A lone phenylalanine, set in a loop, is the only aromatic residue in a site made largely of leucines and isoleucines, with several charged residues in its loops. The site belongs to a DUF2922 domain-containing protein from Lactobacillales, and the binder is a nanobody.

Target sequence: MTHHTFVEKKLHLRFKGSDRKTKNLIISRPKDKLKKDSANIAMESIIGAKLFEKDGVQLYEGRRDAYYKTRRVDVFL

Starting nanobody: QLQLVESGGGLVQAGGSMRLSCAASRNVDFNNYGWHRQAPGKQRELVAKIEDGRINYADSVKGRFTISRDNTKNTVYLQMNSLKVEDTAVYYCAALSLDEVYAYWGQGTQVTVSS

A model of the two together, with the target as the first chain:
Amino acid sequence: MTHHTFVEKKLHLRFKGSDRKTKNLIISRPKDKLKKDSANIAMESIIGAKLFEKDGVQLYEGRRDAYYKTRRVDVFL
Amino acid sequence: QLQLVESGGGLVQAGGSMRLSCAASRNVDFNNYGWHRQAPGKQRELVAKIEDGRINYADSVKGRFTISRDNTKNTVYLQMNSLKVEDTAVYYCAALSLDEVYAYWGQGTQVTVSS
């Protein structure tokens, strides 16, 4: 019997846009697990740069939260 | 430790041209780039950006300034033509790396336009 496990971890950074809606910036291959203070600093750097706009909306104007989302598939057959 | 280093600033006569460069201290695949400026007594403003290959300019510089980058994505440029005294400012580059999960800033380069 052969077993394979596939684990995929993504970092989700959630911001408020200039339209007051939540915007999700997804990092598909995060290098390191960010600590709380480092994540806040990273998000503020992105907000301050103002390099993301779509259809007149600044996508990343304020912070909301950050989390890792992990998907695990255990294949046993 | 990554740094962005601006160069190319200095003194130029009104109507003249100047090219700013911004280079990363190590290889990083940046996704977005911008040039900001801060004139004396004013707030920092975005003048040009490259966002996922799309280019935008502030109205005050359209047709005079051109943002570009090299093929390695580690150097961004700002070509400034038909310079005016009101373009006098410290110019800062900014660049975003999704891999680093961070937006970096340079230390700035002074541009002074004399009449």

Every structure and every verdict on binding here comes from computation, not experiment. Residues are numbered sequentially along each chain, without an antibody scheme. Each step makes one or two swaps in the running best. At first that is the starting nanobody, which cannot be placed on the target with confidence.

Step 1 is A94->V + L98->Y, both in CDR3, and the variant is predicted to bind far more tightly. It now has a defined pose, with V94 against the target's A49 and L51, and Y98 against the target's strand residues L25 and I27. Both larger side chains plausibly cover more hydrophobic surface, though this step cannot divide the credit. Both swaps enter the running best.

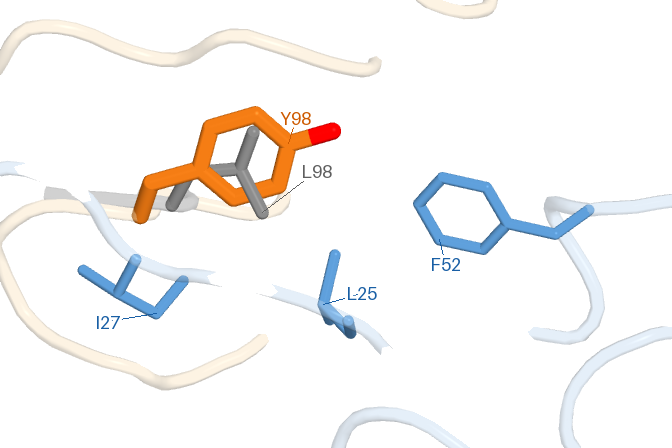
L98->Y is shown with the old side chain in gray, the new one in orange, and target residues L25, I27 and F52 in blue. In every panel, a dashed line is a polar contact in that particular model; the discussion ignores those that don't recur across predictions.

Step 2, E51->H in CDR2, has a strongly negative predicted effect. E51 lies against the target's F52, whereas the histidine variant has no reliable placement. A rigid ring may fit poorly where a flexible glutamate rests against the phenylalanine. E51 stays.

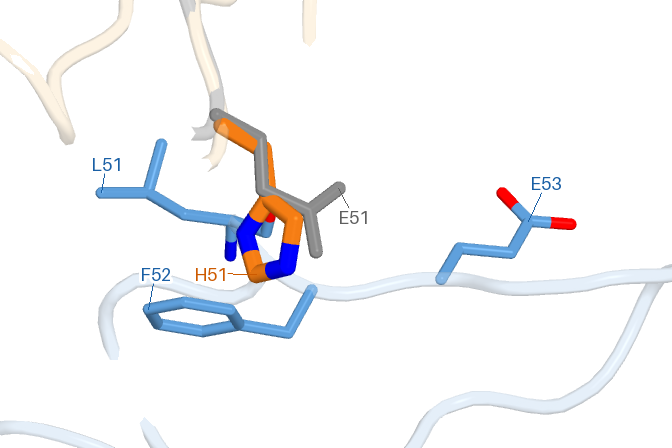
E51->H, laid onto the earlier pose, appears beside target residues L51, F52 and E53.

Step 3 makes V94->F + Y102->L in CDR3 and is predicted to diminish binding sharply. In the running best, V94 meets the target's A49 and L51, while Y102 covers I41, A42 and S45 on a target helix. The variant loses its defined pose. Crowding at 94 or reduced helix coverage at 102 could be responsible, and neither swap is kept.

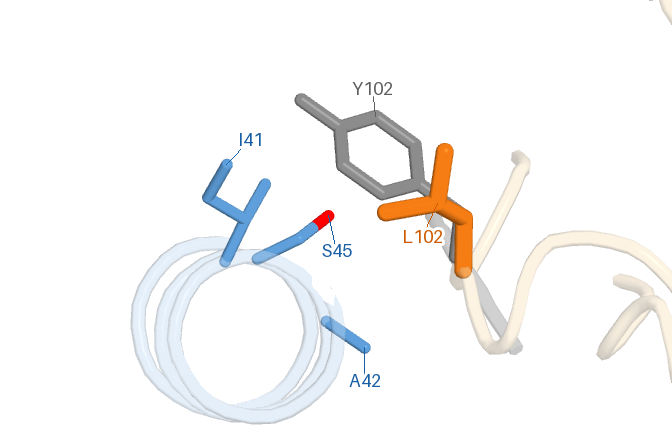
Y102->L is shown with target residues I41, A42 and S45.

With step 4, Y102->W, the nanobody is predicted to bind more weakly. Tryptophan touches the same target residues as tyrosine, I41, A42 and S45, so the contacts do not explain the decline. The larger ring finds no new partner, and Y102 remains.

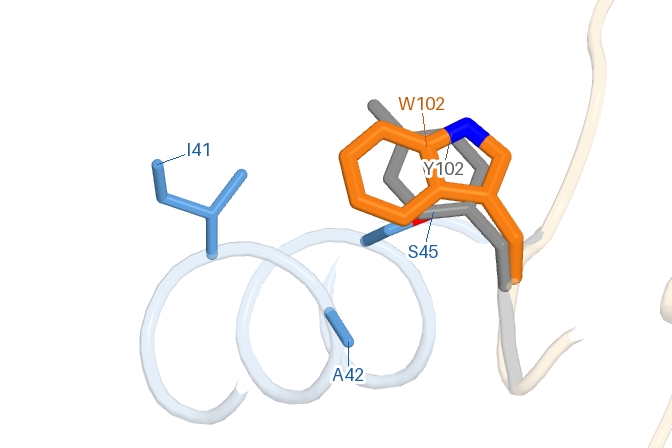
Y102->W is shown with target residues I41, A42 and S45.

Step 5 pairs swaps in CDR1 and CDR3, N32->F + D99->S, and the predicted effect is strongly negative. Beforehand, N32 rests on the target's F52, and D99 only grazes its R29 and K31. Afterward the pose is too uncertain to read, so the two effects cannot be separated. Both swaps are dropped.

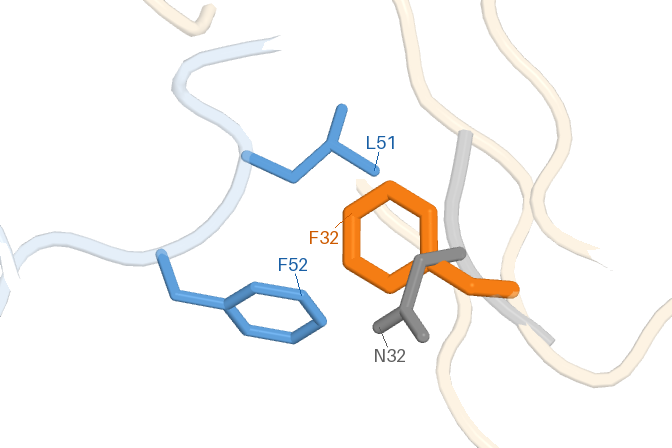
N32->F appears beside target residues L51 and F52.

Step 6, V101->G in CDR3, is predicted to diminish binding greatly. V101 nestles among the target's L11, I27 and L34, and the glycine variant has no dependable pose. Removing the side chain probably leaves this hydrophobic cluster unfilled, and it may also loosen the loop. Valine is retained.

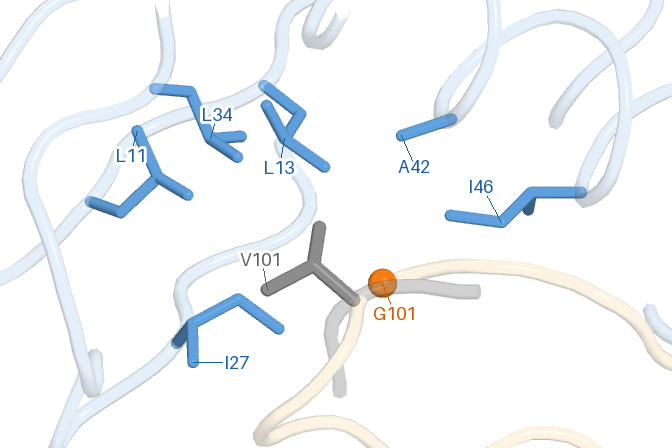
V101->G, laid onto the earlier pose, is shown among target residues L11, L13, I27, L34, A42 and I46.

Step 7, D99->Y, is predicted to boost binding. Where aspartate merely brushes the target's R29 and K31, tyrosine lies against P30 and K31, and its backbone forms a hydrogen bond with the backbone of K31. Aromatic rings often pair well with proline, and this packing may hold the two main chains close enough to bond. Y99 joins the running best.

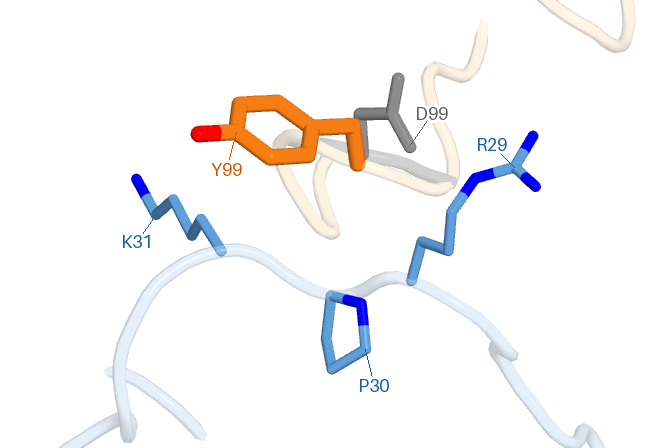
D99->Y is shown with target residues R29, P30 and K31.

In step 8, N32->Y gives a variant predicted to bind much more weakly. N32 contacts the target's F52, but with tyrosine there the complex cannot be modelled confidently. Together with step 5, this suggests that position 32 has little room for a ring, even though its partner is aromatic. N32 stays.

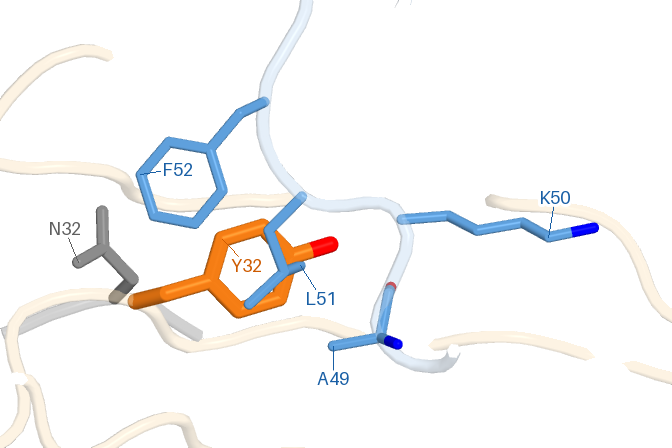
N32->Y, laid onto the earlier pose, appears with target residues A49, K50, L51 and F52.

Step 9 is Y33->L, also in CDR1, and its predicted effect is large and negative. Y33 hardly reaches the target's L51, yet the leucine variant has no settled pose. So faint a contact does not explain the result; the tyrosine may instead support the nanobody's own loops. It is retained.

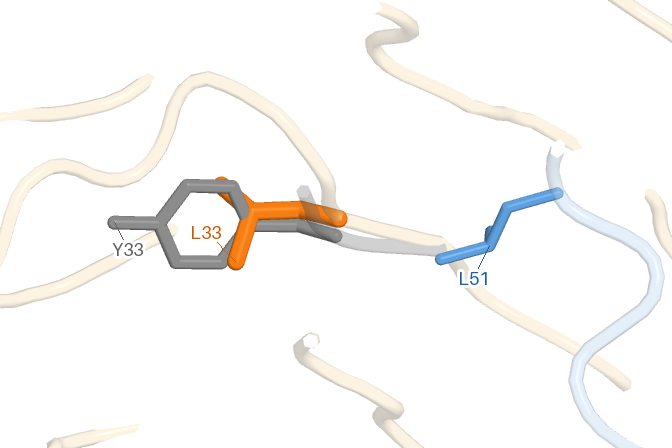
Y33->L is shown beside target residue L51.

After step 10, E100->L in CDR3, the design is predicted to bind more tightly. Glutamate's salt bridge with the target's K31 gives way to leucine packing against the same residue. Lysine has a long hydrocarbon stem, and an exposed salt bridge often gains little because both charges are already well hydrated, which may explain the trade. L100 is carried forward.

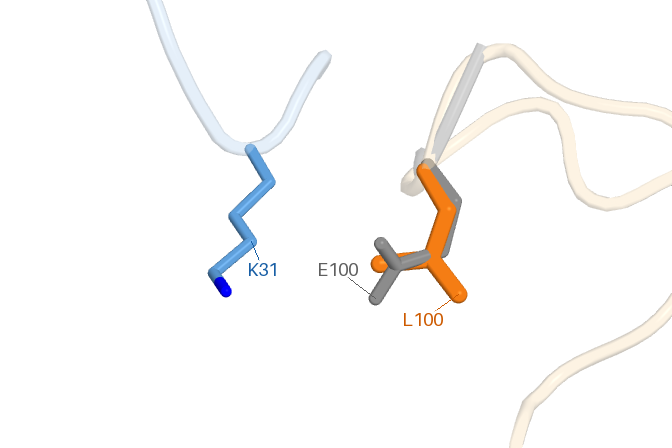
E100->L is shown beside target residue K31.

Step 11, V101->M, is predicted to diminish binding substantially. Valine now touches the target's L11, I27, P30 and L34. Methionine keeps L11 and L34 but exchanges the other two for L13 and A42. Nearby, the binder's Y99 loses its P30 contact and its backbone bond to K31, and Y102 loses the target's I41. The longer side chain seems to displace its neighbors, so V101 stays. With step 6, this points to a narrow size preference.

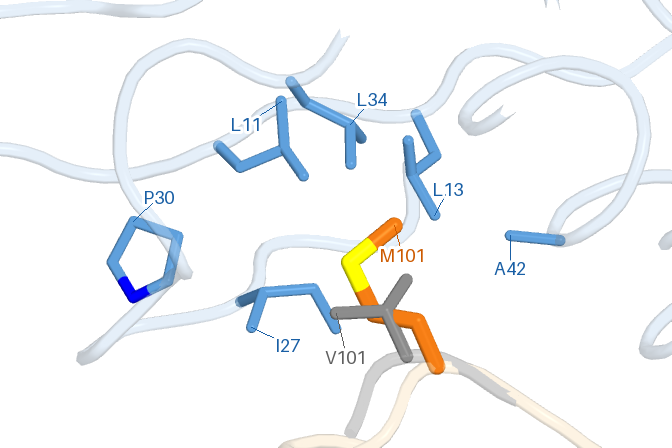
V101->M is shown among target residues L11, L13, I27, P30, L34 and A42.

For step 12, Y99->L, the predicted effect is strongly negative. Leucine still touches the target's K31 but gives up P30 and the backbone hydrogen bond, and the binder's V101 also parts from P30. Hydrophobicity alone appears insufficient here, and the shape of the ring may be what seats this stretch of CDR3. Y99 is kept.

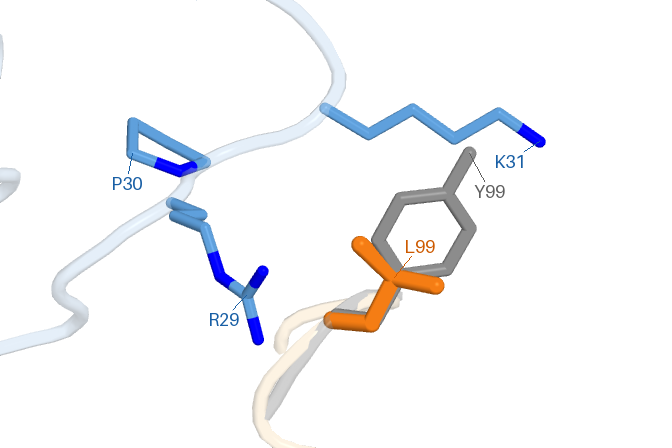
Y99->L appears with target residues R29, P30 and K31.

Step 13 combines Y98->W + V101->M, and the variant is predicted to bind far more weakly. At 98, tryptophan keeps the target's L25 but leaves I27 for I46 and F52. At 101, methionine holds the target's L11, I27 and L34 but trades P30 for A42. The binder's Y99 loses its packing on P30 and K31 along with its backbone bond. Methionine alone is already costly in step 11, so tryptophan's share is unknown. Neither swap is adopted.

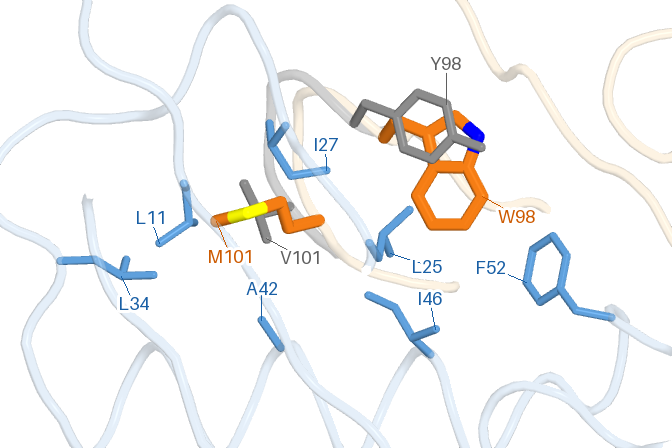
Y98->W + V101->M is shown with target residues L11, L25, I27, L34, A42, I46 and F52.

Step 14, Y98->L, restores the starting residue and is predicted to diminish binding greatly. Leucine meets the same target residues as tyrosine, L25 and I27. The difference appears next door, where Y99 loses its contacts with the target's P30 and K31, hydrogen bond included. This isolates a contribution from Y98 and suggests that it helps position its neighbor. The running best keeps it.

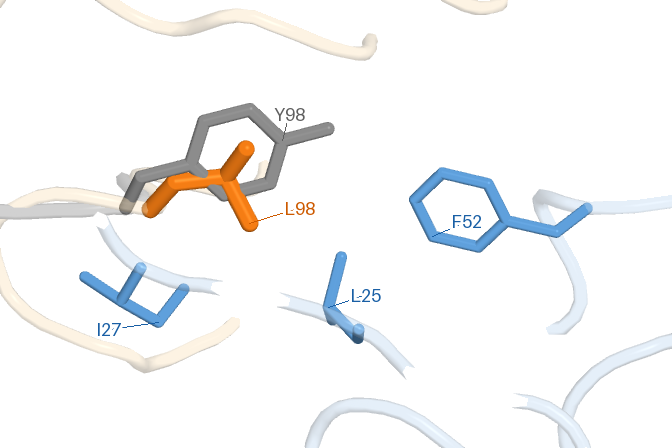
Y98->L is shown with target residues L25, I27 and F52.

Step 15 is V94->A + Y99->E, with a strongly negative predicted effect. It shrinks the side chain facing the target's A49 and L51 and removes the ring lying on P30 and K31, and no trustworthy pose results. Any attraction between glutamate and the target's basic loop apparently fails to compensate. The cost cannot be assigned to one swap, and both are discarded.

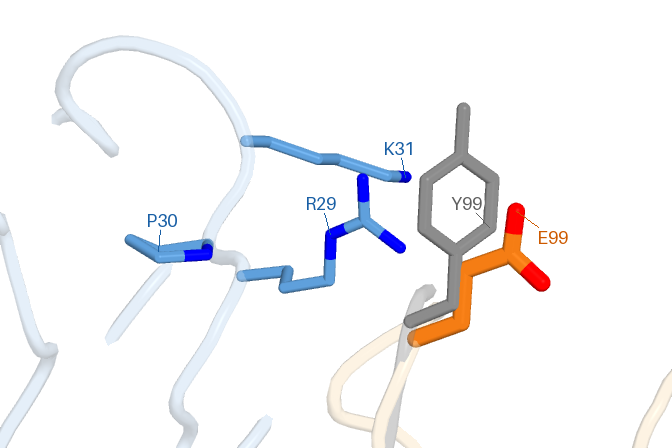
Y99->E appears with target residues R29, P30 and K31.

In step 16, Y33->F + Y99->N, the nanobody is predicted to bind much more weakly. One swap removes the hydroxyl from a residue that skims the target's L51, and the other replaces the ring on P30 and K31 with a small amide. The placement becomes uncertain, leaving open whether F33 alone would be tolerated. Both tyrosines stay.

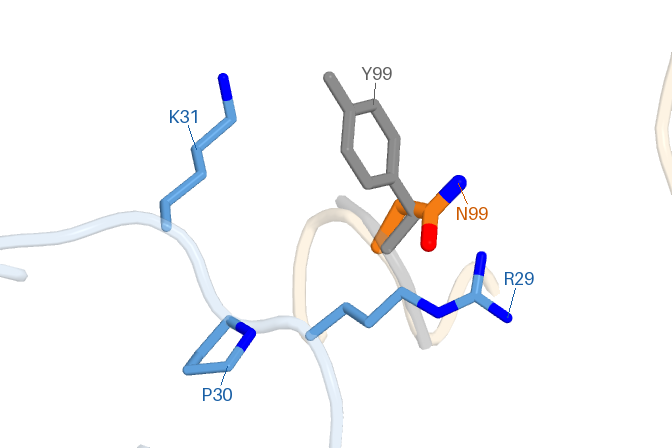
Y99->N is shown with target residues R29, P30 and K31.

Step 17, Y99->D + Y102->S, is predicted to diminish binding severely. Small polar residues replace the rings on the target's P30 and K31 and on its I41, A42 and S45, and the pose is no longer defined. Earlier designs hold a pose with D99, which casts suspicion on S102, but that swap is never tested alone. The running best is unchanged.

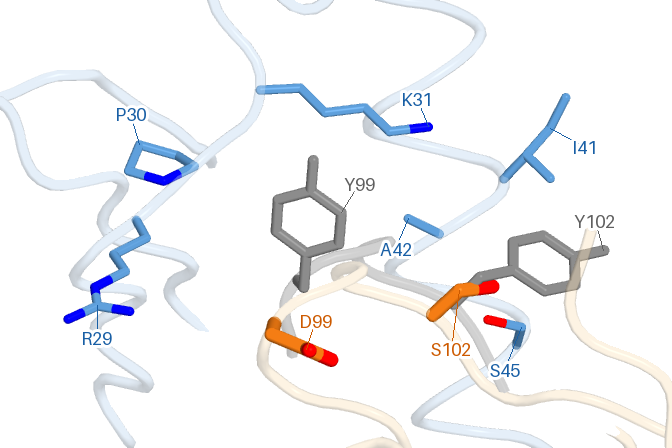
Y99->D + Y102->S is shown with target residues R29, P30, K31, I41, A42 and S45.

The best design overall is the one from step 10, carrying A94->V + L98->Y + D99->Y + E100->L. Its interface is modelled with confidence, and it is predicted to bind far more tightly than the start.

Final nanobody: QLQLVESGGGLVQAGGSMRLSCAASRNVDFNNYGWHRQAPGKQRELVAKIEDGRINYADSVKGRFTISRDNTKNTVYLQMNSLKVEDTAVYYCVALSYYLVYAYWGQGTQVTVSS

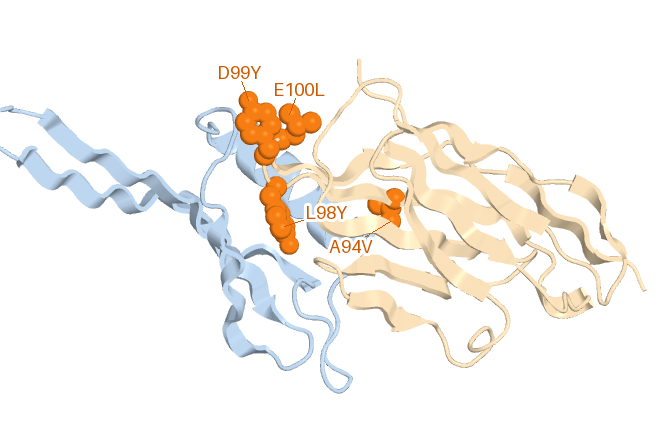
The whole final complex is shown with the target in pale blue, the binder in pale orange, and the side chains that differ from the start as orange spheres.

For this target, the predictions favor a largely hydrophobic CDR3 with closely matched side chains. They prefer tyrosine at 98 on the target's L25 and I27, tyrosine at 99 on P30 and K31 with a backbone hydrogen bond, and leucine over glutamate at 100 beside K31. Position 101 does best with a compact valine among the target's L11, I27, P30 and L34, and 102 with tyrosine along the helix. Valine at 94 covers the target's A49 and L51, although its own contribution is never isolated.

Around the target's F52, the models favor keeping the binder's N32 and E51, along with Y33 near L51. Four binder residues that are never varied complete the interface: L96 meets the target's I46 and F52, H36 and K49 hydrogen-bond to the backbone of A49 and L51 respectively, and the backbone of A103 bonds to S45.

The predictions argue against rings at 32 or 51, glycine or methionine at 101, tryptophan at 102, and leucine in place of the tyrosines at 33, 98 or 99. They also consistently disfavor variants in which position 99 loses its hold on the target's P30 and the K31 backbone, even when the swapped residue keeps contacts of its own.